Antibody variants against the UPF0250 protein Smlt4048

A tryptophan near the end of the target chain was the site's most distinctive residue, a broad aromatic surface on a strand. The target was the UPF0250 protein Smlt4048 from Stenotrophomonas maltophilia, and the binder was an antibody Fv. All structures and outcomes here were computed, and none came from an assay.

Target sequence: MEIKSDNPDHGFQFPGQFELSAMGPANRGLEHELPRLLLAAGIDVVNERISWKHSSNGKYVSVRIVFKAESREQYDLAHQALRDHPEVKWTL

Starting design: VH: EVQLVQSGAEVKKPGSSVKVSCKASGGFSSEDQMSWVRQAPGQGLEWMGGIIPVIDVANYAQKFQGRVTITADESTSTAYMELSSLRSEDTAVYYCARLDGYYPKNPIWGQGTLVTVSS VL: NFMLTQPHSVSESPGKTVTISCTRSSGGIGLTPVYWYQQRPGSAPTTVIYRNDERPSGVPDRFSGSIDSSSNSASLTISGLKTEDEADYYCQSTDTLTENLVFGGGTKLTVL

Modelled complex:
């Protein structure tokens, strides 16, 4: 996936901490599965900064995960892993 | 090419409601969040709330909670913002915008809808 | 929500360089991406920078963005200023706890 930045790392400071959110159906265990998915992908998840909330209609859960990344590639790997999960409908 | 086309200007009395529409010419994708942002005369941009149309999940700024309702009709690719109990300070240009999304979505803005609240 | 603070106004001469700051009040500036919007008088905003430093197609490369963890701020830099760059500029980010969008107060750029 090509990015139109002259230097895509200029906007991100590495190493650093980053936040991502992923939303999918409630009551599927995503709040536990998604952090494990990132850990299995080798992402350095900050376990004490995992949180989730249900959507106002109760049908969805949004899982917020903080992780450390040393490169843009690690950041993109984390986001892609969440986005590629078949139950994840939206990422932030 | 995606465009956001909003409904026309409205003049409203205090205490009434207004509903502004925003049609996305390219349809909604699973990654789209449609936001509503208003701008009072001479003031900055103020986020009111947004919706993820394909899953029908809306989120609101605390200031507008209880007065604003944001909906979307996926079949017509149209988002709506309804603001109730209008006051004169609600006079503003109301923008819809497709903001957010991971790569490579460029945020895009509608043309704006002037809502004037006067007695 | 956190706040994003911008200078109220900046000015500079044609051909020169200006930098507009956007300081985040709590949490790290690098935790979530920063966007920059240009709004000319009477017009809807348009995006000039997304995801901290990326330019949409059609935005000149004299527009650039960056973040700085030490000052907890983002910056929009416009080099080779042109009179058409005279506009209001807003930064925007997202509070992932509330999922609310947060806009800076806006900066009026005057090109003298």

Numbering runs sequentially along each chain. Binder residues are marked heavy or light, and unmarked residues belong to the target. At the start, the heavy chain covered M23, Y60 and the tryptophan, W90, while the light chain lay along G11, Q13 and the strand around E19.

Round 1. Heavy I52V left predicted binding about unchanged. In CDR-H2, isoleucine had touched M23 and W90, whereas the shorter valine reached only W90. That loss appeared tolerable, but the starting design remained the running best.

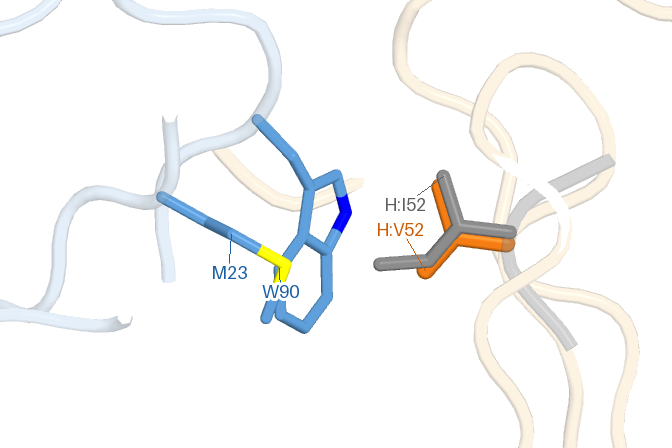
Heavy I52V beside M23 and W90, with the old side chain gray, the new one orange and target residues blue. Throughout, dashed lines are the polar contacts of just the one model drawn; some don't hold up in repeat predictions, and the text doesn't count them.

Round 2. Light E99L improved predicted binding and was carried forward. The CDR-L3 glutamate had rested against K53 and hydrogen-bonded to S62. Leucine settled against W90 instead, suggesting that a nonpolar side chain on the indole ring repaid the lost polar contacts.

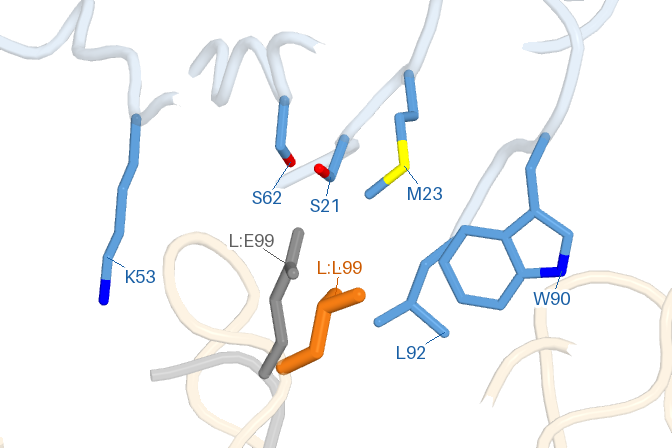
Light E99L with S21, M23, K53, S62, W90 and L92.

Round 3. Heavy I55L with light L99E left predicted binding roughly unchanged, and neither was kept. The CDR-H2 leucine held Y60 and K89 but lost M23. The restored glutamate left W90 for salt bridges to K53 and R64 and a hydrogen bond to S62. New backbone bonds from CDR-H2 to S56 and N57 may have offset the reversal.

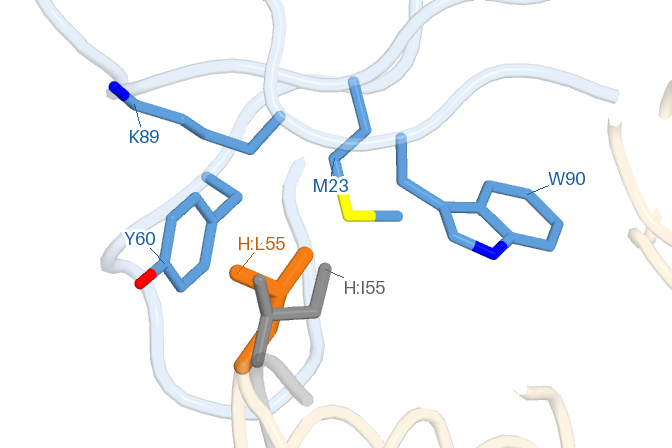
Heavy I55L among M23, Y60, K89 and W90.

Round 4. Light T32K was inferior to the running best by the score. In CDR-L1, threonine had leaned on E19; lysine also reached L92 and hydrogen-bonded to both backbones. The binder shifted, however, separating heavy Y102 from H79 and light L31 from Q17, so accommodating the long side chain probably cost more than it returned.

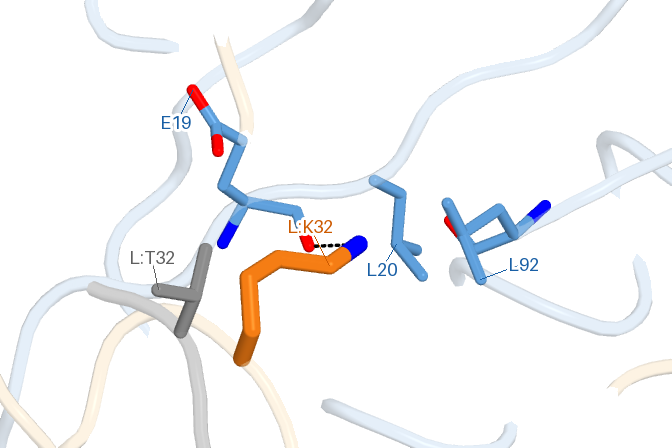
Light T32K near E19, L20 and L92.

Round 5. With heavy Y103A, predicted binding was essentially unchanged. This CDR-H3 tyrosine had no stable target contact in the running best, and alanine made none either, which may explain why the ring was dispensable. Tyrosine stayed.

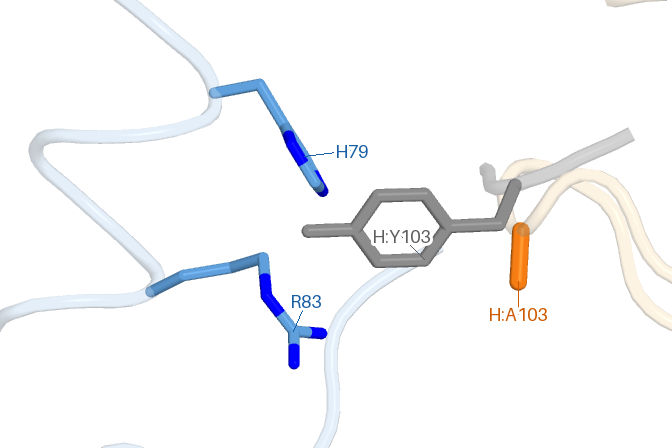
Heavy Y103A shown with H79 and R83.

Round 6. Light L31Y and light E54N came out level by the score and were set aside. The CDR-L1 tyrosine traded contact with F18 for a hydrogen bond to Q17, keeping the main-chain bond to E19. The CDR-L2 asparagine still touched H10 but lacked glutamate's bonds to S5 and G11.

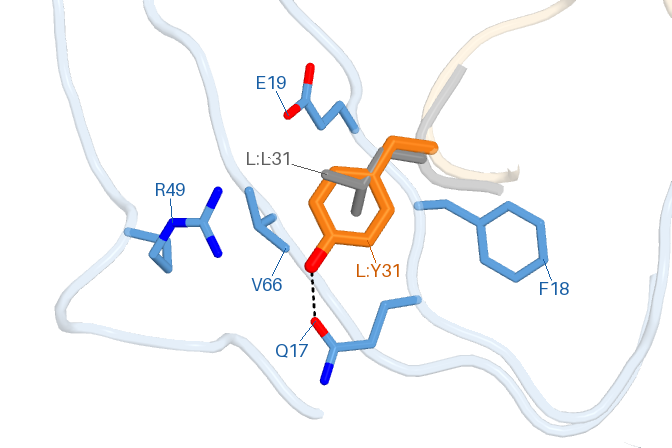
Light L31Y with Q17, F18, E19, R49 and V66.

Round 7. Light D53S with light T96S slightly reduced predicted binding. In CDR-L2, serine lost aspartate's hydrogen bond to the G11 backbone. In CDR-L3, serine kept threonine's bonds to E19 and S21 but, without the methyl group, no longer met R64 or L92. Either loss could have been responsible.

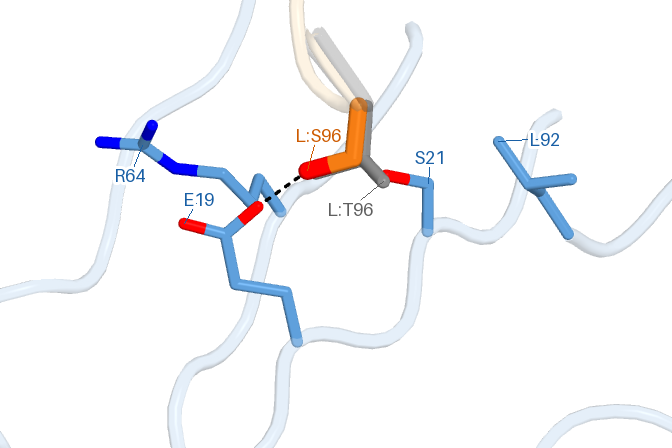
Light T96S beside E19, S21, R64 and L92.

Round 8. Predicted binding was about unchanged by heavy K105I and light G30E, so the running best stood. The CDR-H3 lysine had only grazed I3, while isoleucine lay against M1 and I3, at a chain end perhaps too mobile to reward it. The CDR-L1 glutamate, like glycine, scarcely reached Q17 and F18.

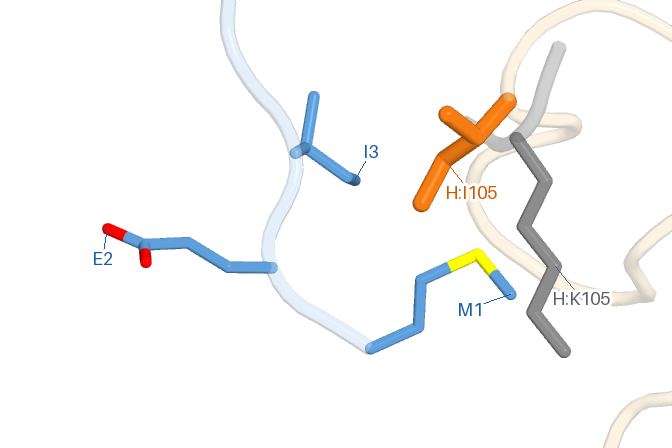
Heavy K105I near M1, E2 and I3.

Round 9. Light D53S paired with light T96W reduced predicted binding. Serine this time bonded to the backbones of H10 and G11. Tryptophan spread onto L20 and S21, but bonded to the backbone of E19 where threonine had engaged its side chain. Round 7 shared light D53S and lost less, suggesting that the bulky ring fitted poorly despite its wider contact.

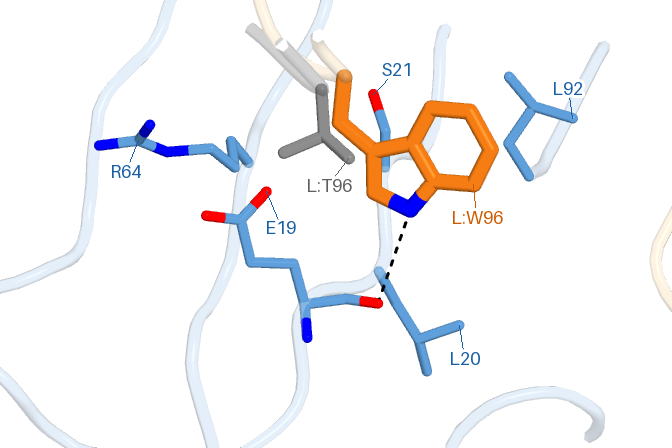
Light T96W among E19, L20, S21, R64 and L92.

Round 10. Heavy V57L with light T98Q proved inferior by the score. The CDR-H2 leucine added S55 to valine's contacts with M23 and Y60, and the CDR-L3 glutamine hydrogen-bonded to K53, which threonine had only brushed. Meanwhile heavy I52 and heavy I55 both lost M23, so the larger leucine may have crowded its neighbours.

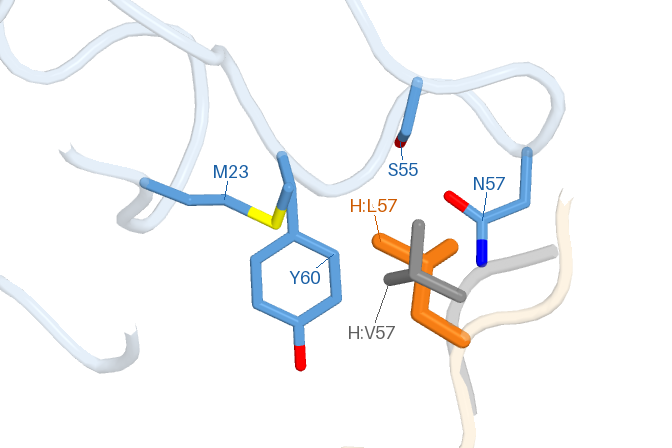
Heavy V57L with M23, S55, N57 and Y60.

Round 11. Light R51M and light E54S, both in CDR-L2, left predicted binding much the same and were not kept. Methionine preserved the contact with F12 while removing a positive charge near R72. Serine bonded to H10 but gave up glutamate's bonds to S5 and G11, possibly cancelling any relief from repulsion.

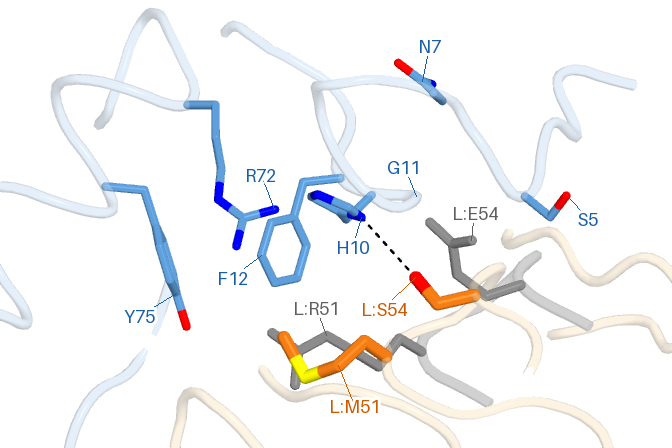
Light R51M and light E54S with target residues including S5, H10, G11, F12 and R72.

Round 12. Light Y50I with light T96K slightly improved predicted binding, and both joined the running best. The framework isoleucine touched I3, as tyrosine had. Lysine kept threonine's contacts with E19, S21 and L92, left R64, and bonded to the E19 backbone. Its charge may have suited that acidic neighbour, but light R55 also gained a salt bridge to D6, and neither change was tested alone.

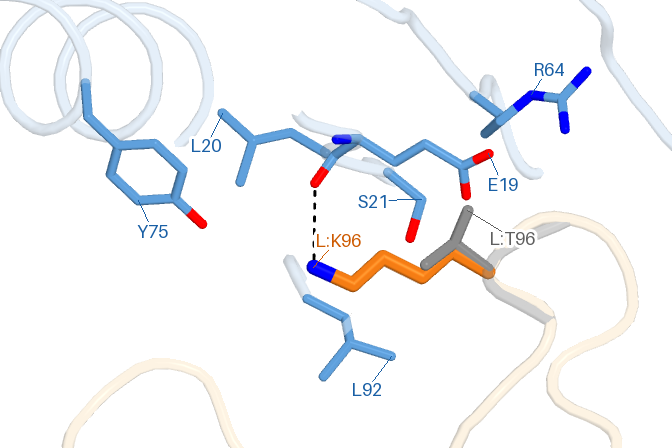
Light T96K with E19, L20, S21, R64, Y75 and L92.

Round 13. Heavy I55L and light L99E, applied to the new running best, left predicted binding about unchanged and were dropped. The heavy-chain leucine again lost M23. Glutamate exchanged W90 for a salt bridge to K53, a hydrogen bond to S62 and contact with L92. As in round 3, gains and losses seemed to balance.

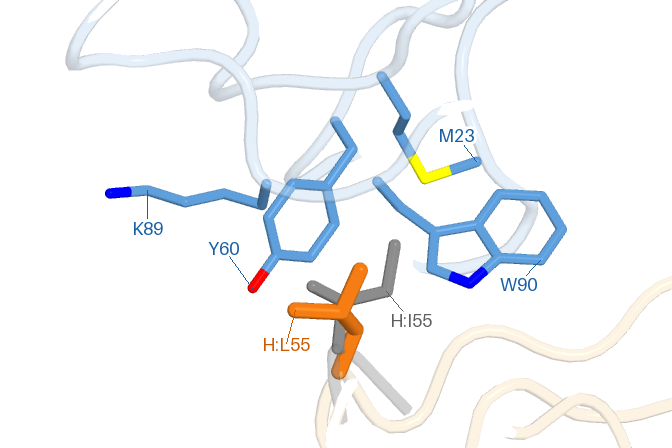
Heavy I55L beside M23, Y60, K89 and W90.

Round 14. Heavy E31Q with heavy Y102M greatly reduced predicted binding. The CDR-H1 glutamate had formed a salt bridge with R83, while the CDR-H3 tyrosine had lain against Y75 and H79 and bonded to D76. The variant could not be placed reliably, so its contacts were unknown. Losing both holds on the target's helix was a plausible cause.

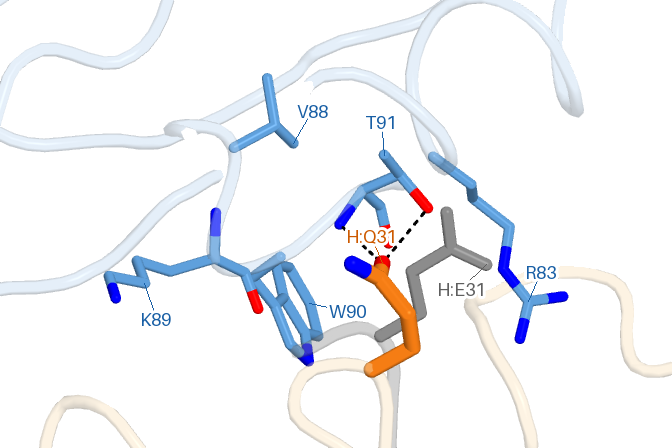
Heavy E31Q with R83, V88, K89, W90 and T91, the old binder laid onto the new pose.

Round 15. Heavy S30R with heavy Q33Y was superior by the score and became the running best. Both original CDR-H1 residues had merely skimmed W90. Tyrosine now pressed against the indole, and arginine hydrogen-bonded to the backbones of R83, V88 and K89. Together, aromatic packing and backbone bonding apparently outweighed placing a positive charge near R83.

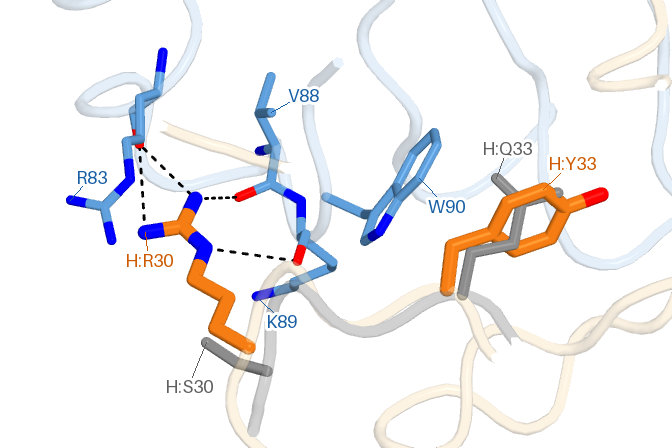
Heavy S30R and heavy Q33Y among R83, V88, K89 and W90.

Round 16. Heavy S29F with heavy E31G was far inferior by the score. Neither serine nor phenylalanine engaged the target steadily. Glycine kept the backbone bond to W90 but lost the salt bridge to R83, and heavy R30 lost its bond to the R83 backbone. The missing acid was the likeliest cause, although either change could have altered the shape of CDR-H1.

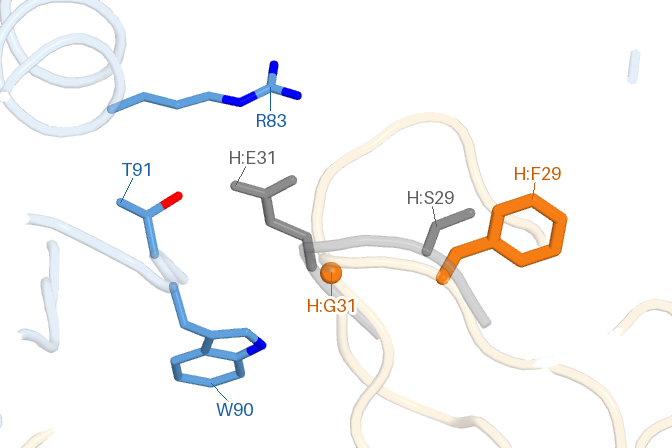
Heavy S29F and heavy E31G with R83, W90 and T91.

The best design overall came from round 15 and was far superior to the start by the score. It carried heavy S30R, heavy Q33Y, light Y50I, light T96K and light E99L.

Final design: VH: EVQLVQSGAEVKKPGSSVKVSCKASGGFSREDYMSWVRQAPGQGLEWMGGIIPVIDVANYAQKFQGRVTITADESTSTAYMELSSLRSEDTAVYYCARLDGYYPKNPIWGQGTLVTVSS VL: NFMLTQPHSVSESPGKTVTISCTRSSGGIGLTPVYWYQQRPGSAPTTVIIRNDERPSGVPDRFSGSIDSSSNSASLTISGLKTEDEADYYCQSTDKLTLNLVFGGGTKLTVL

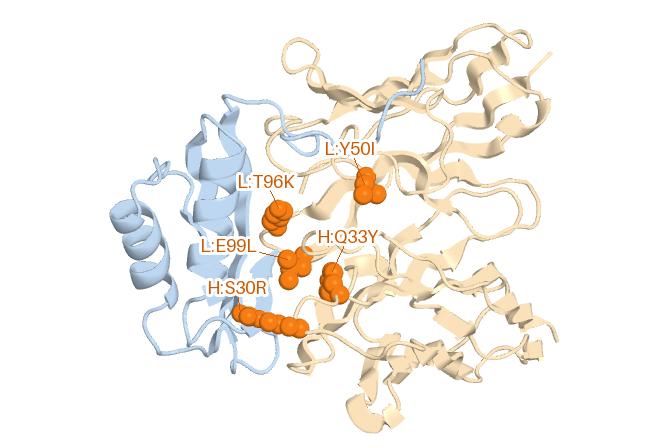
The whole final complex, with the target pale blue, the binder pale orange and side chains that differ from the start as orange spheres.

For this target, the predictions favored surrounding W90 with nonpolar and aromatic side chains: light L99, heavy I52 and heavy Y33, the last introduced together with the backbone-binding heavy R30. They also favored an acid at heavy 31 facing R83. Both variants lacking it fell sharply, though each carried a second change. Heavy Y102 lay along the helix, while aliphatic heavy I55 and heavy V57 covered M23 and Y60. Light L31 and light K96 held the strand at E19, and polar light N52 and light D53 bonded to the G11 backbone.

The predictions disfavored lysine at light 32 and, within the pairs tested, tryptophan at light 96 and longer side chains at heavy 57 and light 98. Those variants added local contacts but gave up others, so extra reach seemed worth pursuing only where the main contacts stayed in place.